A phenylalanine stands on a strand of our target, a WYL domain-containing protein from Gammaproteobacteria, with a tryptophan and leucines nearby. What should a 64-residue minibinder set against such a surface? Every structure and binding outcome here comes from prediction, and none from measurement.

Target sequence: MVRALRQQQRLEVDYLGVTNPSREGRVIVPTRFVKTAQRWHLRAWCEQSQGYRDFVLSRFRGEPDLLGRPLTPLPEDIAWHTHITLCIRPDPRLSPAQQAALAADYGMANGELLLPSRAALANYLLLDMHIHTKMLDGNPAAQQLILANIDEVKPWLFGG

Starting binder, our first running best: MKSYDEYTDEELYKMFKEEADEFLKNFSDKGLKFLLKLAEMVPDEEDIISYYFYKFLVEILEKR

In silico complex, binder last:
């Protein structure tokens, strides 16, 4: 009961960002916890960026300040509620024998692995598989796998 | 080795709790209270991860 009554409150927090460590408070509205293979995150609406962001829990600093409920309803978290499929294949620049070995290792039907995901979580799955969407011309021996439907997935990688 | 579909809810809870305990062990009491405040603000939805994380935080802090 008490937990439900406190939902969707604005909170001012100090957060240590990777690209620009800042002591300025960020105003967020927590929505859910997210567990990835690498870390635990808080997914929250961020007033400064006007979008949903995932905050690494270990990077919060200081004391949180409650600021009350939002004056207007939050936008729908479209990326969280949208489901997509990641189509994973061996890198076609590898030899046929190497591609066949990877397909067997991952149990690929018809040479591909289909992974359902929330759009908001797709980037984490790709990172966990060492698939680089921003440097597609990287070393095939190091990457081994590609995202075959990048055009369908890419819009969510920069908005989630 | 069992697939996740073969685990009971209690077995999945125990496995998830072990991961959460490993993560939370390095937080101070002040840090855990910060996380609890965040968890108290999360909507009461059918998100099993958020629900159990809240329960783990309450449980740990009550024992300290």
């Amino acid at each position: 009961m008490v937990r439900a009554l406190r939902q969707q409150q604005r909170l001012e927090v100090d957060y240590l960002g990777v690209t620009n460590p800042s002591r300025e408070g960020r105003v967020i509205v927590p929505t859910r916890f997210v567990k990835t293979a690498q870390r635990w995150h808080l997914r929250a609406w961020c007033e400064q960026s006007q979008g949903y962001r995932d905050f690494v829990l270990s990077r919060f600093r200081g004391e949180p300040d409650l600021l009350g409920r939002p004056l207007t309803p939050l936008p729908e978290d479209i990326a969280w509620h949208t489901h997509i499929t990641l189509c994973i294949r061996p890198d076609p620049r590898l030899s046929p024998a190497q591609q066949a070995a990877l397909a067997a290792d991952y149990g690929m039907a018809n040479g591909e692995l289909l992974l359902p995901s929330r759009a908001a979580l797709a980037n984490y799955l790709l990172l966990d598989m060492h698939i680089h969407t921003k440097m597609l011309d990287g070393n095939p021996a190091a990457q081994q796998l590609i995202l075959a439907n990048i055009d369908e997935v890419k819009p969510w990688l920069f908005g989630g | 080795m069992k697939s996740y579909d073969e685990y009971t809810d209690e077995e999945l809870y125990k496995m998830f709790k072990e991961e959460a305990d490993e993560f939370l062990k390095n937080f101070s009491d002040k840090g855990l209270k910060f996380l609890l405040k965040l968890a108290e603000m999360v909507p009461d939805e059918e998100d099993i991860i958020s629900y159990y994380f809240y329960k783990f935080l309450v449980e740990i802090l009550e024992k300290r």

Binder Leu38, in the second helix, rests against target Leu42 and Phe60, while binder Asp47 grazes target Arg32, Phe33 and Trp80. Does changing leucine 38 to asparagine and aspartate 47 to tyrosine make a better binder? No, it is predicted to be far poorer. No reliable pose emerges. A polar amide probably suits that hydrophobic patch badly, though either replacement could be responsible.

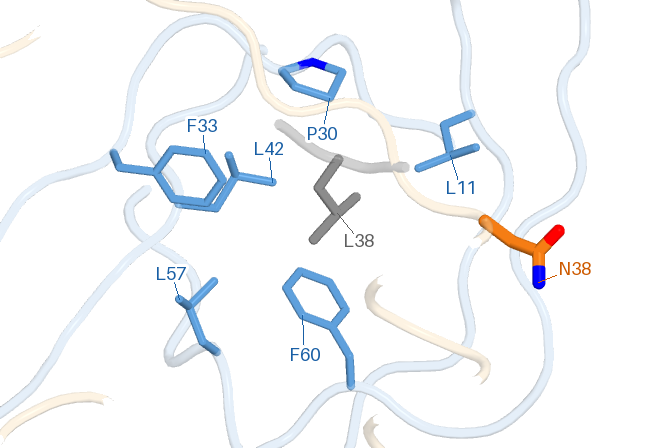
Leucine 38 to asparagine, overlaid on the earlier pose near target Leu42 and Phe60, with the old side chain gray, the new orange and the target blue. Each close-up shows one of several predicted models, with close polar atoms joined by dashes; the text goes by what most predictions agree on, which may be fewer bonds.

Binder Val42, in a loop, lies across target Thr31, Arg32 and Phe33. Does valine 42 to alanine give a weaker or stronger partner? Weaker, the prediction says. Alanine keeps only Thr31, apparently being too short to cover the strand.

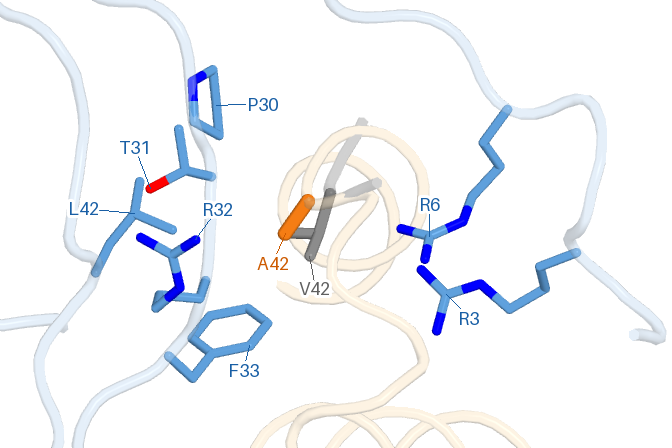
Valine 42 to alanine beside target Thr31, Arg32 and Phe33.

Binder Glu40 brushes target Arg6, and binder Ser50 sits against target Phe33, hydrogen-bonding to its backbone. Is binding enhanced by glutamate 40 to glutamine with serine 50 to isoleucine? No, predicted binding is greatly diminished, and the pose is uncertain. Losing serine's hydroxyl is a plausible cause, which this round cannot isolate.

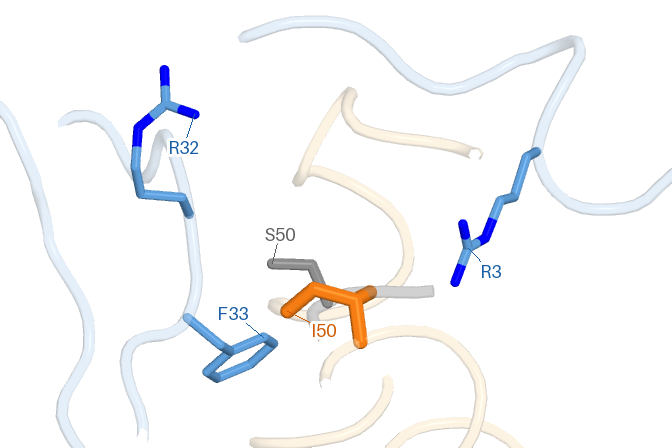
Serine 50 to isoleucine beside target Arg32 and Phe33.

Binder Val58, in the third helix, has no lasting target contact. Does valine 58 to isoleucine beat the running best? No, they are predicted to be on par. Isoleucine also stays off the target, so its extra carbon presumably matters little.

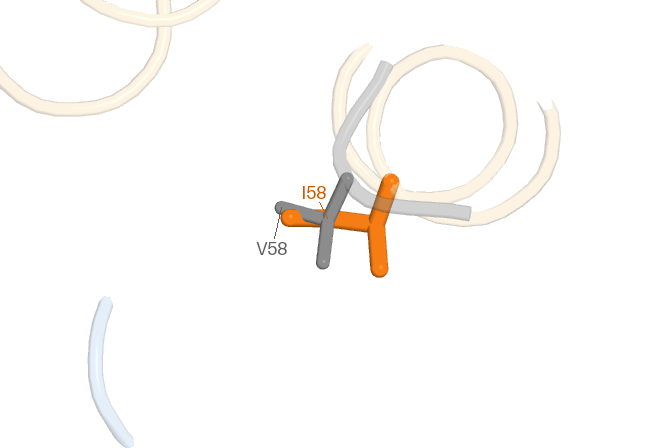
Valine 58 to isoleucine, with no target residue close enough to draw.

Binder Phe34, in the second helix, nestles among target Val13, Phe60, Gly62, Glu63 and Pro64. Is the partnership weaker or stronger with phenylalanine 34 to proline? Much weaker, as modelled, with no dependable pose. Proline removes a broad aromatic surface and probably disturbs the helix too.

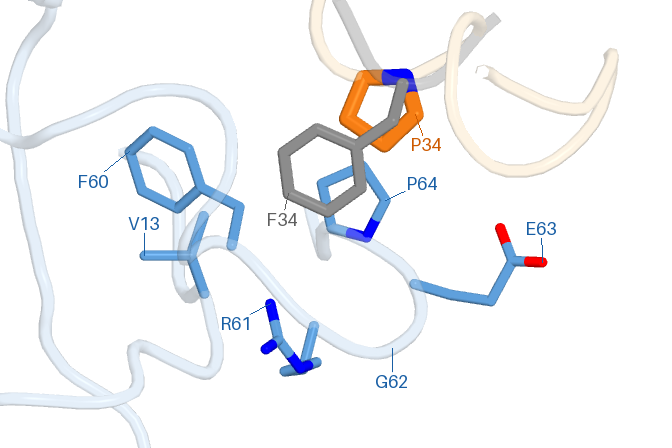
Phenylalanine 34 to proline, overlaid on the earlier pose near target Val13, Phe60 and Pro64.

Binder Met41 touches target Gln9, Leu11, Pro30 and Leu66, while its neighbour Val42 covers target Thr31 through Phe33. Do methionine 41 to isoleucine and valine 42 to glutamine enhance binding? No, computed binding is diminished, and the binder cannot be placed with confidence. Branching at 41 or polarity at 42 may fit poorly.

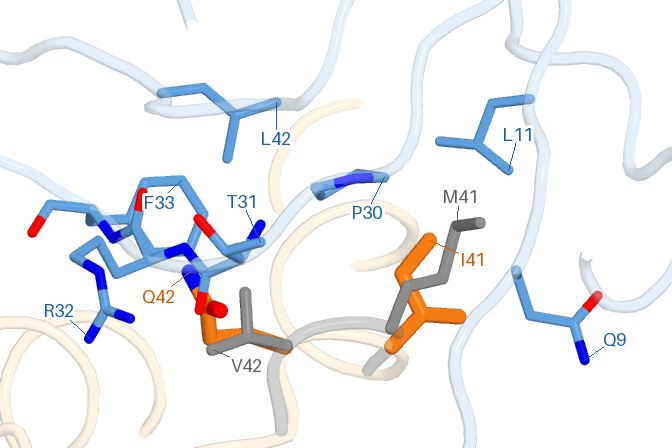
Methionine 41 to isoleucine and valine 42 to glutamine near target Leu11, Pro30 and Phe33.

Binder Tyr54 only skims target Arg3. Does tyrosine 54 to phenylalanine make a better binder? No, the predictions are about level. The ring now meets target Val2, and the hydroxyl seems dispensable. The starting design remains the running best.

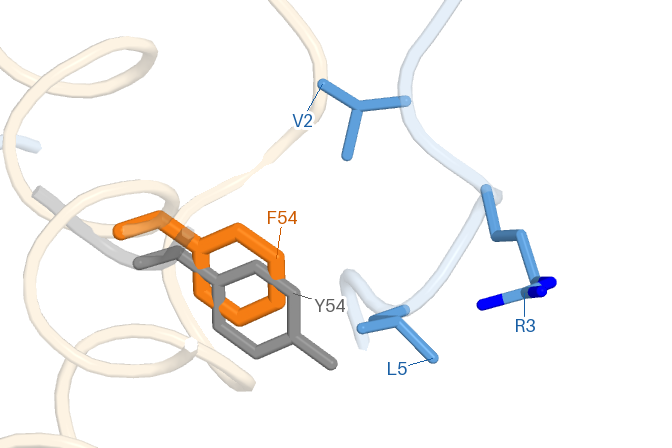
Tyrosine 54 to phenylalanine near target Val2 and Arg3.

Return to binder Met41, against target Gln9, Leu11, Pro30 and Leu66. Does methionine 41 to alanine give a weaker or stronger partner? Far stronger, by prediction, and we carry it forward. Alanine keeps all but Leu66. Nearby, binder Val42 reaches target Pro30, and the backbones of binder Val42 and Asp44 hydrogen-bond to target Arg6, although some more distant contacts lapse. A smaller side chain may let the adjoining loop settle against the target.

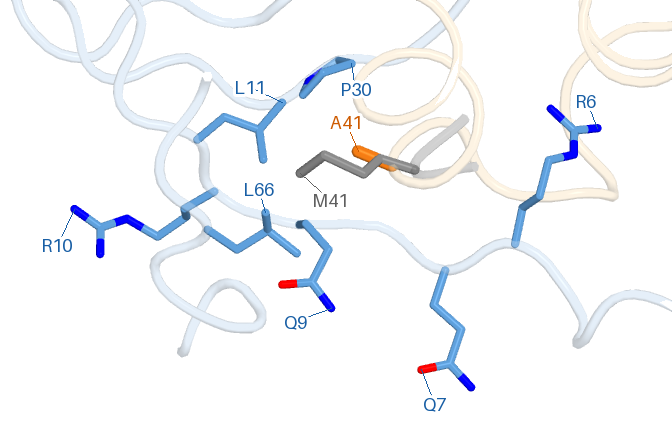
Methionine 41 to alanine near target Gln9, Leu11, Pro30 and Leu66.

Binder Leu35 leans on target Leu57, and binder Phe53 on target Phe33, Trp40 and Leu57. Is binding enhanced by leucine 35 to tyrosine with phenylalanine 53 to leucine? No, it is predicted to fall sharply. Tyrosine retains target Leu57 and even hydrogen-bonds to its backbone, while the new leucine keeps only Phe33 and Trp40. Tyrosine's bulk may be awkward, but the contacts do not explain so large a loss.

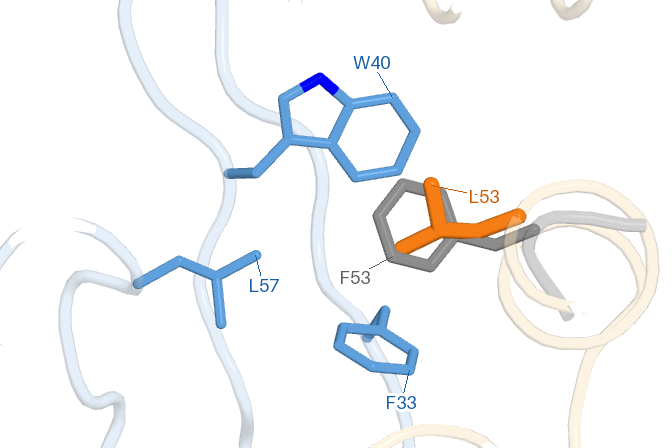
Phenylalanine 53 to leucine near target Phe33, Trp40 and Leu57.

Binder Glu45, in the loop, makes no persistent target contact. Does glutamate 45 to aspartate improve on the running best? No, their computed binding is on par. Aspartate just grazes target Thr31 and Arg32, probably too lightly to matter.

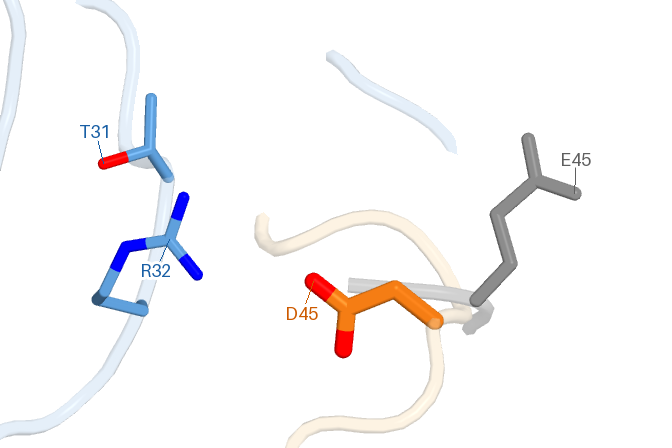
Glutamate 45 to aspartate near target Thr31 and Arg32.

Binder Glu46 likewise has no regular partner. Is binding weaker or stronger with glutamate 46 to aspartate? Apparently neither, in the prediction. The shorter acid keeps the charge and still finds nothing to hold. Neither aspartate replacement is kept.

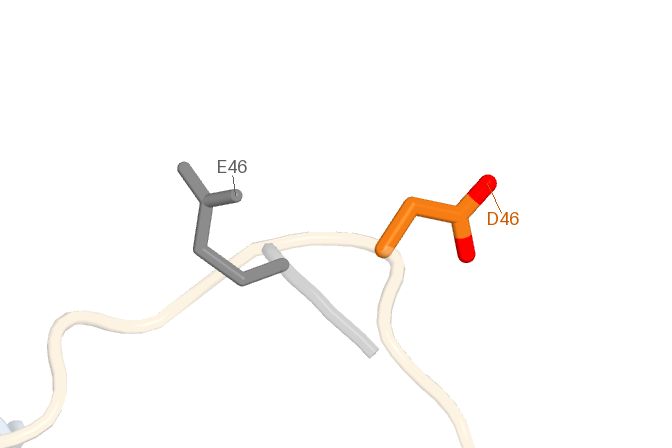
Glutamate 46 to aspartate, with the old binder overlaid on the new pose and no target residue close enough to draw.

In the third helix, binder Ile49 now touches target Trp40, and binder Phe53 spans target Phe33, Trp40 and Leu57. Do isoleucine 49 to valine and phenylalanine 53 to methionine enhance binding? Yes, predicted binding is enhanced, and both join the running best. Valine meets target Phe33, Val34 and Trp40, while methionine keeps the two aromatics. A compact side chain and a flexible one may together fit these rings better.

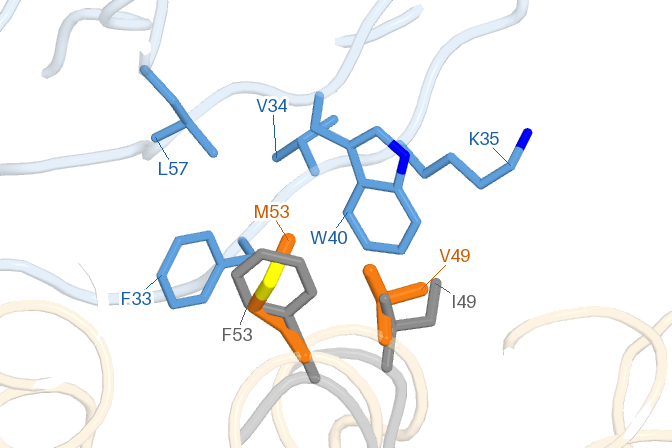
Isoleucine 49 to valine and phenylalanine 53 to methionine near target Phe33, Val34 and Trp40.

Binder Phe27 covers target Leu57 and Ser58, and binder Phe34 still occupies the patch around target Val13 and Phe60. Do phenylalanine 27 to alanine and phenylalanine 34 to proline make a better binder? No, a far poorer one is predicted. Alanine loses steady contact, and proline retains only target Gly62 and Glu63. Proline alone was damaging earlier, so alanine's share is unclear.

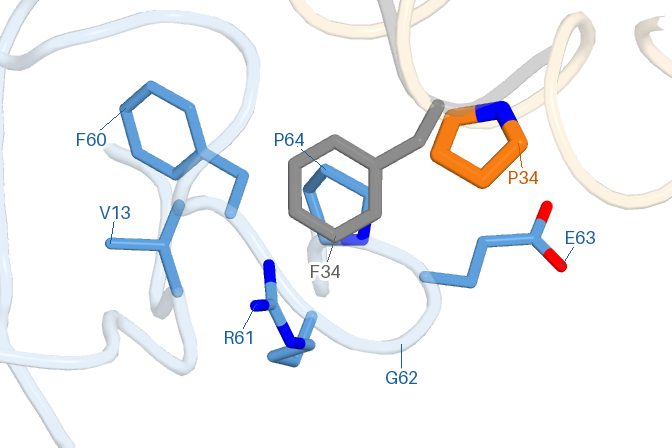
Phenylalanine 34 to proline near target Phe60, Gly62 and Glu63.

Binder Phe23, in the first helix, contacts target Trp40 and Leu57, while binder Pro43, in the loop, meets target Gln8 and Thr31. Do phenylalanine 23 to leucine and proline 43 to serine give a weaker or stronger partner? Stronger, as computed, and both are carried forward. Leucine keeps target Trp40. Serine keeps target Gln8 and hydrogen-bonds to the backbone of target Pro30 through both backbone and side chain. Binder Asp44 gains a backbone hydrogen bond with target Thr31 and a salt bridge with target Arg32. Serine offers an amide hydrogen and a hydroxyl that proline lacks, which may explain the gain, though leucine could contribute.

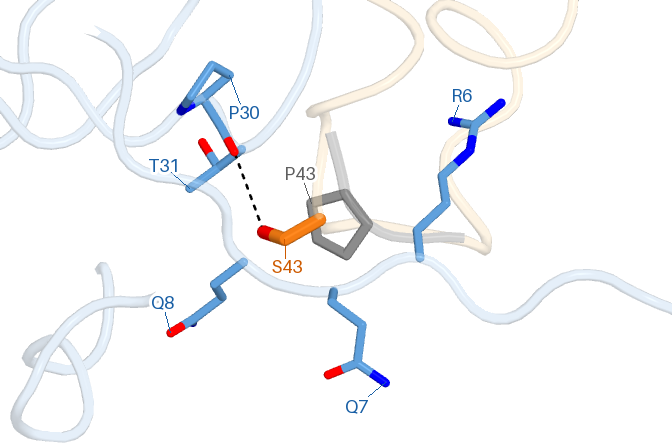
Proline 43 to serine near target Gln8, Pro30 and Thr31.

Binder Asp44 thus holds target Thr31 and Arg32, while binder Phe27 rests on target Leu57 and Ser58. Is binding enhanced by phenylalanine 27 to glycine with aspartate 44 to tyrosine? No, modelled binding is greatly diminished. Glycine makes no stable contact, tyrosine lies against target Arg6, and the binder shifts position. Removing a hydrophobic anchor and a salt bridge together probably unseats it.

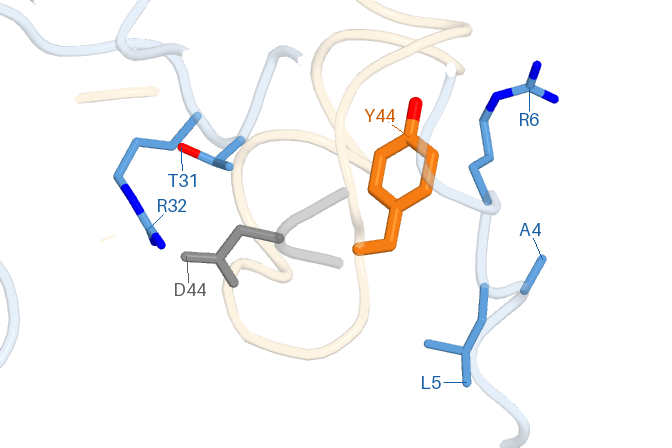
Aspartate 44 to tyrosine near target Arg6, Thr31 and Arg32.

Binder Phe34 touches target Val13, Phe60 and Gly62 through Pro64, and binder Ser43 engages target Gln8 and Pro30. Do phenylalanine 34 to tyrosine and serine 43 to proline make a better binder? No, it is predicted to be poorer. Tyrosine loses target Val13, proline keeps only target Gln8, and binder Asp44 releases target Thr31 and Arg32. This supports the idea that serine organizes the loop, although tyrosine's hydroxyl may also carry a cost.

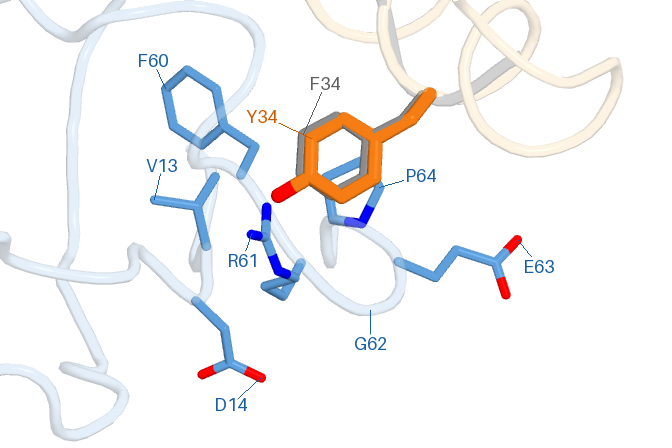
Phenylalanine 34 to tyrosine near target Val13, Phe60 and Pro64.

The overall best carries Leu23, Ala41, Ser43, Val49 and Met53. It is predicted to bind far better than the start, with a confidently modelled interface.

Its sequence: MKSYDEYTDEELYKMFKEEADELLKNFSDKGLKFLLKLAEAVSDEEDIVSYYMYKFLVEILEKR

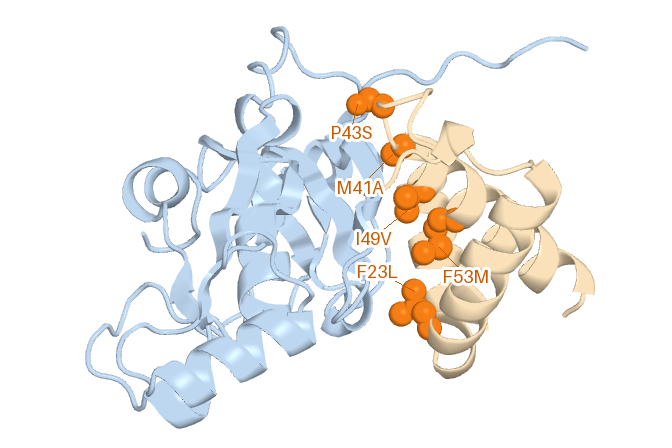
The final complex, with the target pale blue, the binder pale orange and side chains that differ from the start as orange spheres.

So what does this target want? The predictions favor hydrophobic cover from the binder: Phe34 and Leu38 around target Phe60, Phe27 and Leu35 on target Leu57, and moderately sized Leu23, Val49 and Met53 around target Trp40 and Phe33. Along target Pro30 through Phe33, they favor a small residue at binder position 41, valine at 42, hydrogen-bonding serines at 43 and 50, and an acid at 44 facing target Arg32. Several of these preferences rest on paired replacements. Conservative changes at binder positions 45, 46, 54 and 58 make little difference. The predictions argue most directly against proline at 34 and trimming Val42, and more tentatively against polarity at 38, extra bulk at 35 or 50, stripping the ring from 27, or sacrificing the loop's hydrogen bonds and salt bridge.